Interviewer: The target is a GFA family protein from a Gammaproteobacteria bacterium: MPFTGGCLCGRLRYEIDRRHLNAMHCHCGMGRKAHGTPFSPHLGVRPHQFRWRRRDAEPQAYESSPDAYREFCPRCGTHLLVHGQSGDDTLAIPAGTLDGDPDVTILGHMYVRERVSWCTLEDDLPRYDEWPPGFGPTATGGPEPPHDPH

The starting minibinder is: GKEELREKFKEQIREGKALQFDLENEEDIEKLEILIEVLEEEGIKNLADKPDFTYIVVRKKDGEPFLFSLNDMDPEEILEELKKALEEAQ

A model of the two together, with the target as the first chain:
Amino acid sequence: MPFTGGCLCGRLRYEIDRRHLNAMHCHCGMGRKAHGTPFSPHLGVRPHQFRWRRRDAEPQAYESSPDAYREFCPRCGTHLLVHGQSGDDTLAIPAGTLDGDPDVTILGHMYVRERVSWCTLEDDLPRYDEWPPGFGPTATGGPEPPHDPH
Amino acid sequence: GKEELREKFKEQIREGKALQFDLENEEDIEKLEILIEVLEEEGIKNLADKPDFTYIVVRKKDGEPFLFSLNDMDPEEILEELKKALEEAQ
Repeated sequence: MPFTGGCLCGRLRYEIDRRHLNAMHCHCGMGRKAHGTPFSPHLGVRPHQFRWRRRDAEPQAYESSPDAYREFCPRCGTHLLVHGQSGDDTLAIPAGTLDGDPDVTILGHMYVRERVSWCTLEDDLPRYDEWPPGFGPTATGGPEPPHDPH
Repeated sequence: GKEELREKFKEQIREGKALQFDLENEEDIEKLEILIEVLEEEGIKNLADKPDFTYIVVRKKDGEPFLFSLNDMDPEEILEELKKALEEAQ
């Protein structure tokens, strides 16, 4: 069965067609402001693995950097997607919007250079100052866009 | 056994489950050796030819951990870096 999730008010609902979910904790400053958290786990999925099951409100997009968009529910404010970074065909989904408590494998932490000091990290997962190798806008050799991690 | 582990690795890669190795752990060093054999024998592109995200996470005793995307990185670079990490751990 697919994984499911949605916004706080229930007007936007999605499914993810994968057998396993992997996520990265992102500590970047933009993500901290967007989510109101010291860091945020984000799932990475391909567009063909994601679909809306309910769209009773139109997701609104904020262009947080050139060609980088953060989509949220206009009624309740829940952020649901980050996408549009050049050279990256990944949809990033805040893992906190998942229904229930499905198994999610946390791969590590990225943008720890921007982490806050008042939230102690307790795990021994890999930590990267910026993007891990093979992630982000330069992974495929495309143009160098502005940073907009999750 | 070794054959059972090899089949498990192939299944995990096809399912998009991240493979994690801690090279301070001797058992994980042995498992990584077996994974490298599987990747060489099968071909990374053959195993990860779906448009999915499949990752390998390697934590090293000394140095920065590595995270590899089997779908988005050069297979020869992946194998070279995995073999280098293994050699440094032994």

Designer: All structures and effects of substitutions here are computed predictions, not measurements.

Interviewer: The first trial is A18Q. This binder loop alanine only grazes the target's N22, T105 and L107. What happens?

Designer: Predicted affinity is lower, so the parent sequence stays. The variant has no reliable placement on the target, perhaps because glutamine needs more room than this spot offers.

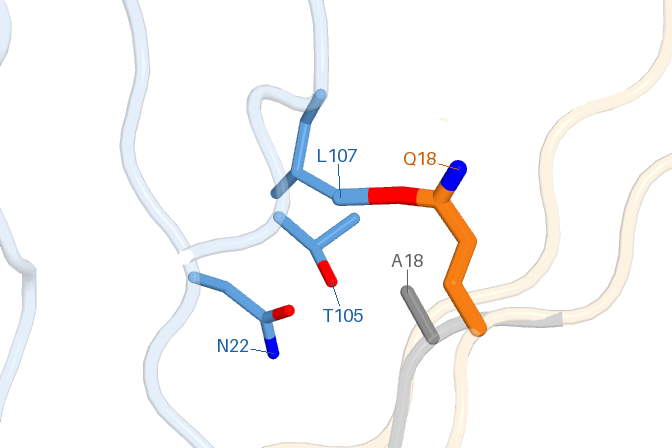
A18Q is shown with the old side chain in gray, the new one in orange, and target residues N22, T105 and L107 in blue. Here and below, any dashes link polar atoms that lie close in one sampled model; the text goes by what most predictions agree on, which may be fewer bonds.

Interviewer: G16L+A18H changes that alanine along with a loop glycine whose backbone hydrogen-bonds to the target's R18 and N22. How does it fare?

Designer: It underperforms badly in silico, and no convincing complex emerges. Added bulk may keep the loop from approaching the target, though I can't separate the two substitutions.

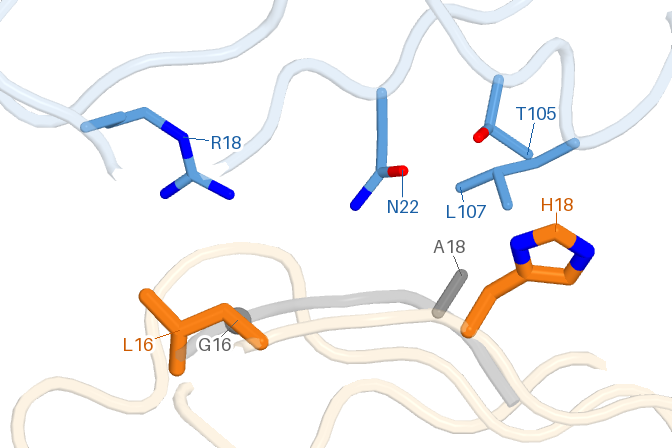
G16L+A18H is shown with target residues R18, N22, T105 and L107.

Interviewer: Between those positions, the binder's K17 rests against the target's H20. What about K17R?

Designer: Predicted affinity is essentially unchanged, and lysine stays. Arginine keeps the H20 contact and adds a salt bridge to the target's D103, but that pairing brings no evident benefit.

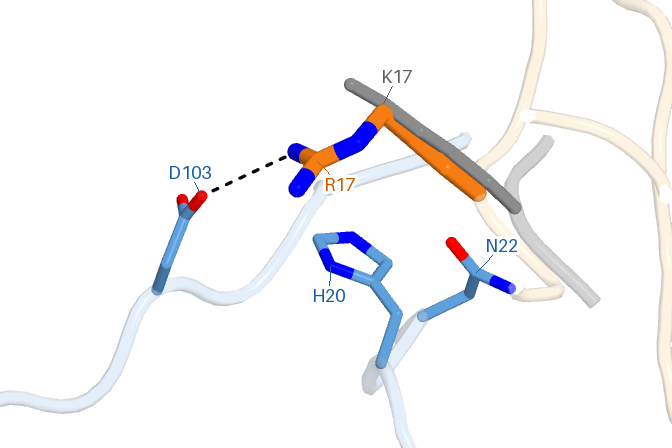
K17R is shown with target residues H20, N22 and D103.

Interviewer: E15, in the binder's first helix, lies against the target's R19 and forms a salt bridge with it. What does E15P do?

Designer: Predicted affinity falls sharply, and the binder's placement becomes uncertain. Proline removes the charge and lacks the backbone amide hydrogen a helix uses, so it may also distort the approach to the adjoining loop.

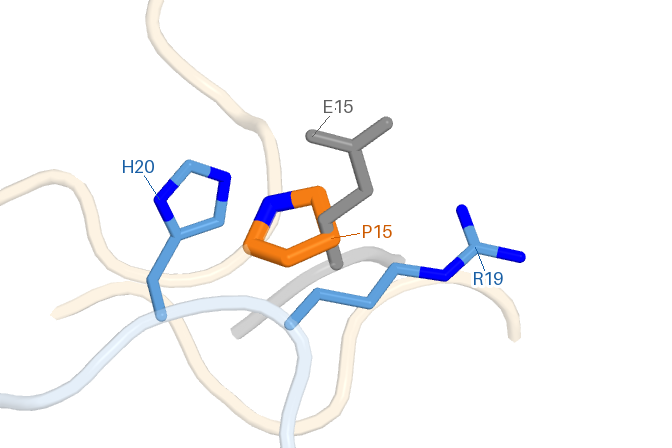
E15P is shown with target residues R19 and H20.

Interviewer: On the binder's third strand, L67 touches the target's L107, P132 and F135 and makes a backbone hydrogen bond to Y128. How does L67V compare?

Designer: It outperforms the parent sequence in silico and replaces it. Valine keeps the backbone bond and now sits against the target's P126 and Y128. Its compact, beta-branched side chain favors strand geometry, which may help it settle beside this target loop.

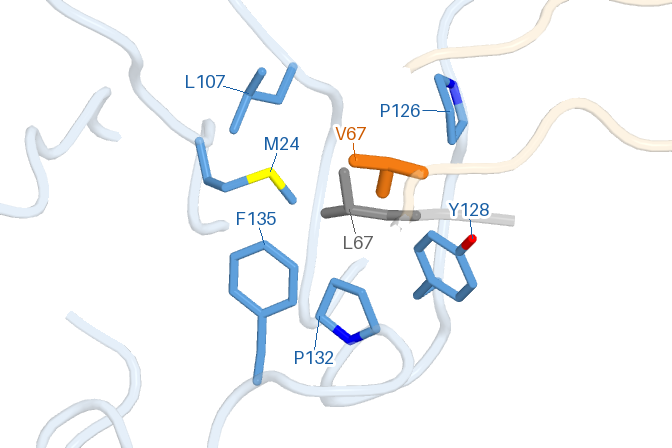
L67V is shown with target residues M24, L107, P126, Y128, P132 and F135.

Interviewer: D74T changes a binder loop aspartate that has no consistent contact with the target. What is the result?

Designer: Predicted affinity is far lower, with no dependable bound arrangement, so aspartate stays. The contacts don't explain this, although a role in shaping the binder's own loop is possible.

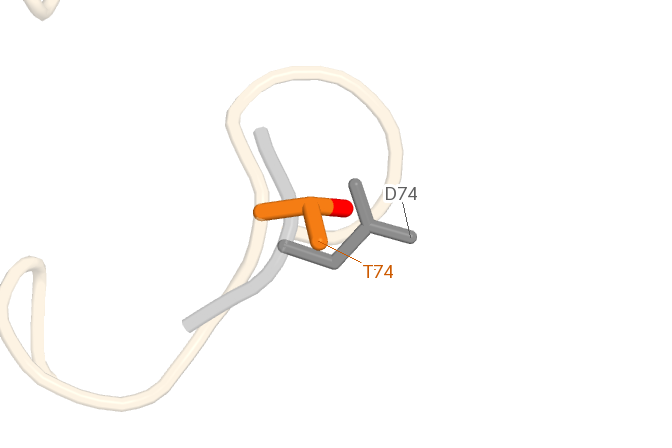
D74T is shown overlaid on the parent sequence's pose, with no target residue close enough to draw.

Interviewer: Next is P51D+V67E. The binder's loop residue P51 touches the target's R46 and H48, with a backbone hydrogen bond to R46. V67 meets the target's P126 and Y128.

Designer: The pair underperforms by a wide margin in silico and is dropped. The binder can't be placed with confidence. A charge in the largely nonpolar surroundings of position 67 could be costly, but this trial alone can't assign the blame.

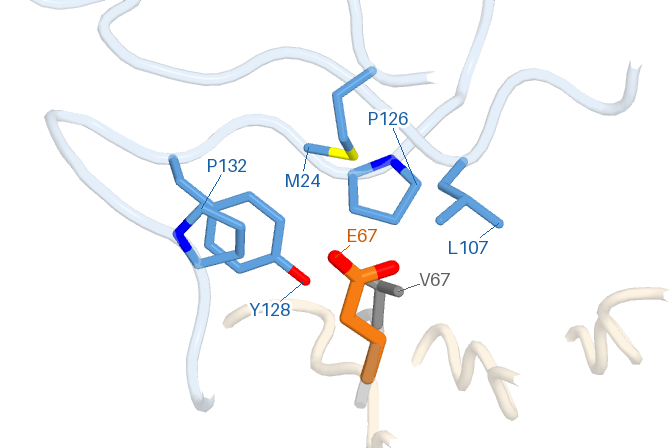
V67E is shown with target residues M24, L107, P126, Y128 and P132.

Interviewer: And P51D alone, replacing that proline beside the target's R46 and H48?

Designer: Predicted affinity rises, and P51D joins L67V in the parent sequence. The aspartate residue makes a backbone hydrogen bond to the target's H48, so a more flexible loop may be what helps. This also points to V67E as the problem in the previous pair.

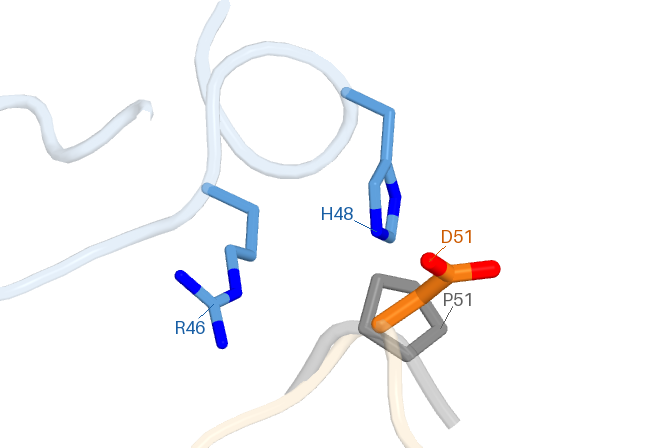
P51D is shown with target residues R46 and H48.

Interviewer: What about K17R+V57L? K17 touches the target's H20, while V57, on the binder's second strand, contacts the target's L107 and P126.

Designer: Predicted affinity holds about level, and neither is kept. Arginine adds a hydrogen bond to H20, and leucine keeps valine's partners. Elsewhere, binder S69 reaches target G134, binder P65 loses target L125, and binder D51 comes near the like-charged target D89. These small shifts may offset one another.

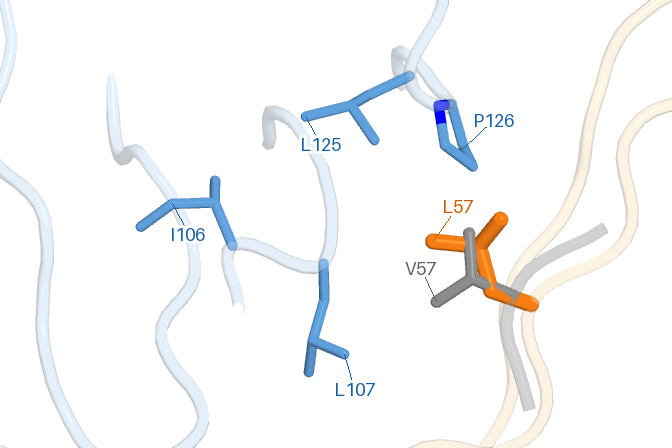
V57L is shown with target residues I106, L107, L125 and P126.

Interviewer: P65M+V67K changes two positions on the binder's third strand. P65 lies against the target's L125 and P126, and V67 against P126 and Y128. How does that go?

Designer: Predicted affinity falls steeply, and no well-defined complex is predicted. Lysine may be poorly suited to the nonpolar patch, and methionine may be too long, but their effects are entangled here.

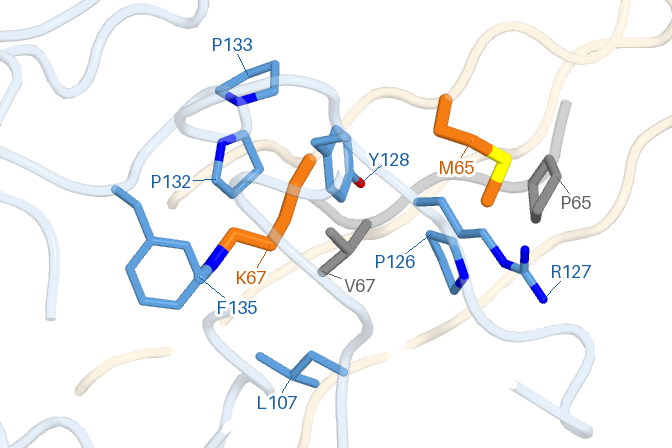
P65M+V67K is shown with target residues including L107, P126, Y128 and F135.

Interviewer: P65A+D72N changes the same proline, plus a binder loop aspartate that forms a salt bridge with the target's R46. What follows?

Designer: Predicted affinity is higher, and both enter the parent sequence. A65 still touches the target's P126. N72 gives up the salt bridge, hydrogen-bonds to the backbone of the target's G134, and nestles against G134 and A139. The neutral amide can donate a hydrogen bond where aspartate can't, which may suit this stretch, but neither substitution can take sole credit.

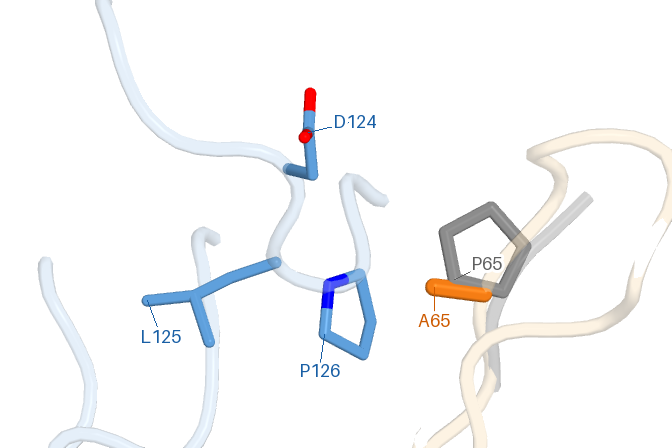
P65A is shown with target residues D124, L125 and P126.

Interviewer: V67L restores the original leucine. The binder's valine currently touches the target's Y128 and F135, with its backbone bond to Y128. What is the effect?

Designer: The variant underperforms in silico, so valine stays. Leucine retains those interactions and also reaches the target's M24, L107 and P126. Valine has now come out ahead in two backgrounds, suggesting that shape or strand preference matters more here than broader contact.

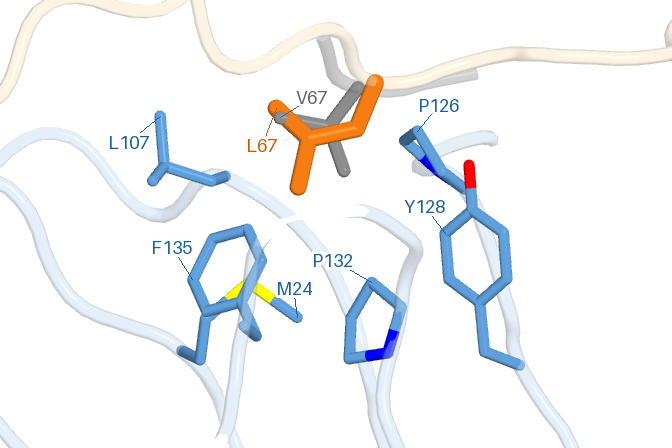
V67L is shown with target residues M24, L107, P126, Y128, P132 and F135.

Interviewer: The binder's A65 rests on the target's P126. How does A65M do?

Designer: Predicted affinity is much lower. Methionine touches both L125 and P126 on the target, but binder V57 loses target L107, and binder A18 loses target T105. The longer side chain may nudge the binder out of position across the interface.

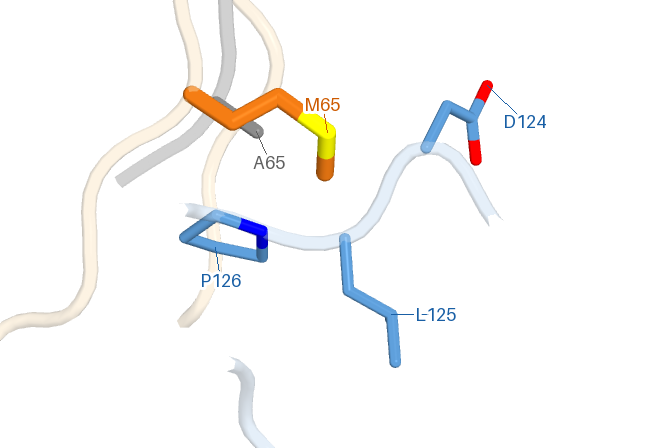
A65M is shown with target residues D124, L125 and P126.

Interviewer: K17E reverses the charge of the binder residue beside the target's H20. What happens?

Designer: It performs about the same in silico, and lysine remains. Glutamate still touches H20, though binder A18 loses its contact with target T105. With lysine, arginine and glutamate all comparable, charge seems to matter little at position 17.

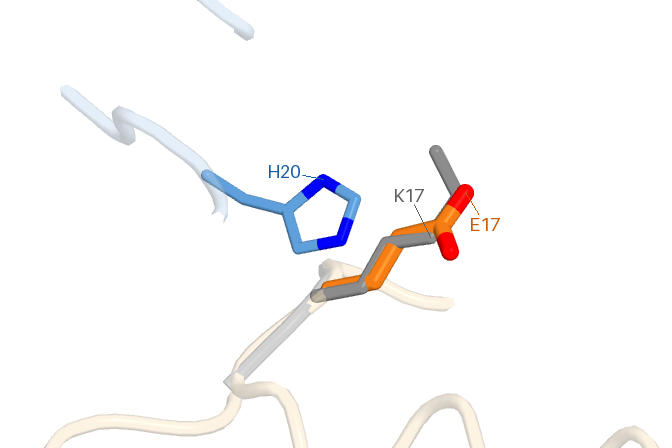
K17E is shown with target residue H20.

Interviewer: Now A18M+F53A. A18 touches the target's T105. The binder's loop residue F53 lies across the target's G44, V45, R46 and T90, and its backbone hydrogen-bonds to the target's R18.

Designer: Predicted affinity falls a long way. Methionine contacts the target's T105 and L107, while A53 only brushes the target's R18 and N22. Binder E15 loses its interactions with target R19 and H20. New links appear, from binder D49 to target R19 and from binder D51 to target R18 and H48, but they don't compensate. Losing the aromatic ring is a plausible cause, though bulk at binder position 18 could also contribute.

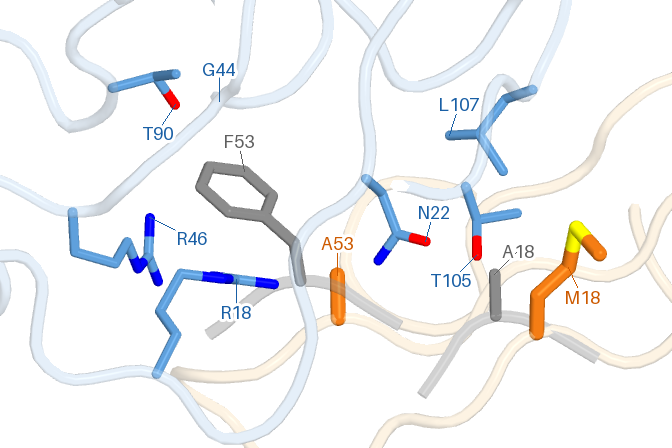
A18M+F53A is shown with target residues including G44, R46, T90, T105 and L107.

Interviewer: What does V67K do by itself, where the binder's valine meets the target's Y128 and F135?

Designer: It underperforms severely in silico, leaving no trustworthy bound structure. Together with the glutamate trial, this suggests that the patch disfavors either charge, probably because a charged group would have to shed water there.

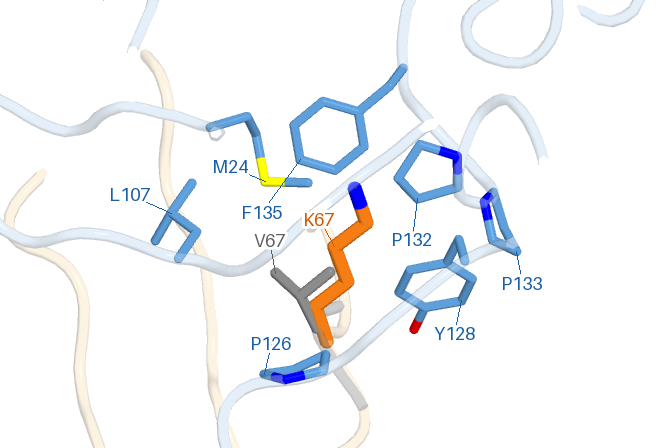
V67K is shown overlaid on the parent sequence's pose, with target residues including L107, P126, Y128 and F135.

Interviewer: And E15K? The binder's glutamate has its contact and salt bridge with the target's R19, plus a hydrogen bond to H20.

Designer: Predicted affinity falls, and glutamate stays. Lysine still touches R19 but makes neither polar interaction. Backbone hydrogen bonds shift too: binder G16 loses target R18, binder A18 gains target N22, and binder D51 trades target H48 for Q49. Replacing an attractive charge with a repulsive one beside R19 is the likely cost.

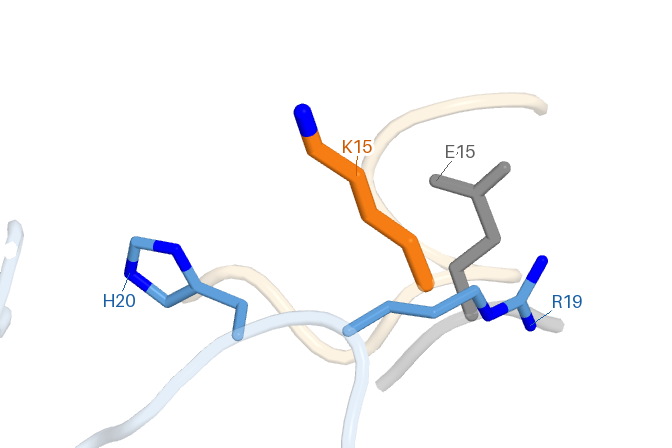
E15K is shown with target residues R19 and H20.

Interviewer: Which design is best overall?

Designer: The one carrying P51D+P65A+L67V+D72N. Its predicted affinity is far higher than the starting design's, and its interface is modelled with confidence. Its sequence is: GKEELREKFKEQIREGKALQFDLENEEDIEKLEILIEVLEEEGIKNLADKDDFTYIVVRKKDGEAFVFSLNNMDPEEILEELKKALEEAQ

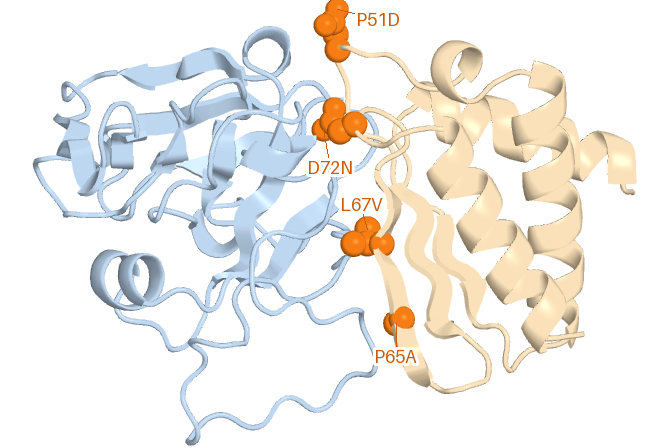
The whole final complex is shown with the target in pale blue, the binder in pale orange, and the side chains of P51D+P65A+L67V+D72N as orange spheres.

Interviewer: So what does this target want from a binder?

Designer: The predictions favor an acidic residue at binder position 15, facing the target's R19, followed by a compact loop. Glycine at 16 supplies backbone bonds to the target's R18 and N22, alanine suits 18, and 17 accepts either charge.

In the binder's loop from 50 to 53, aspartate is favored over proline at 51. Binder D52 pairs with target R18, and binder F53 lays its ring over the target's G44 to R46. Binder Y55 and V57 cover the target's L107 and nearby nonpolar residues. The importance of these last four rests mainly on their modelled contacts, since none is changed alone.

Along the target's loop from P126 to F135, the predictions favor valine at binder position 67, with its backbone bonded to target Y128, and alanine at 65 together with asparagine at 72. They argue against charge at 67, a long side chain at 65, added bulk around 16 and 18, and proline or lysine at 15. They also favor keeping the binder's D74 over threonine, even though it makes no lasting contact with the target.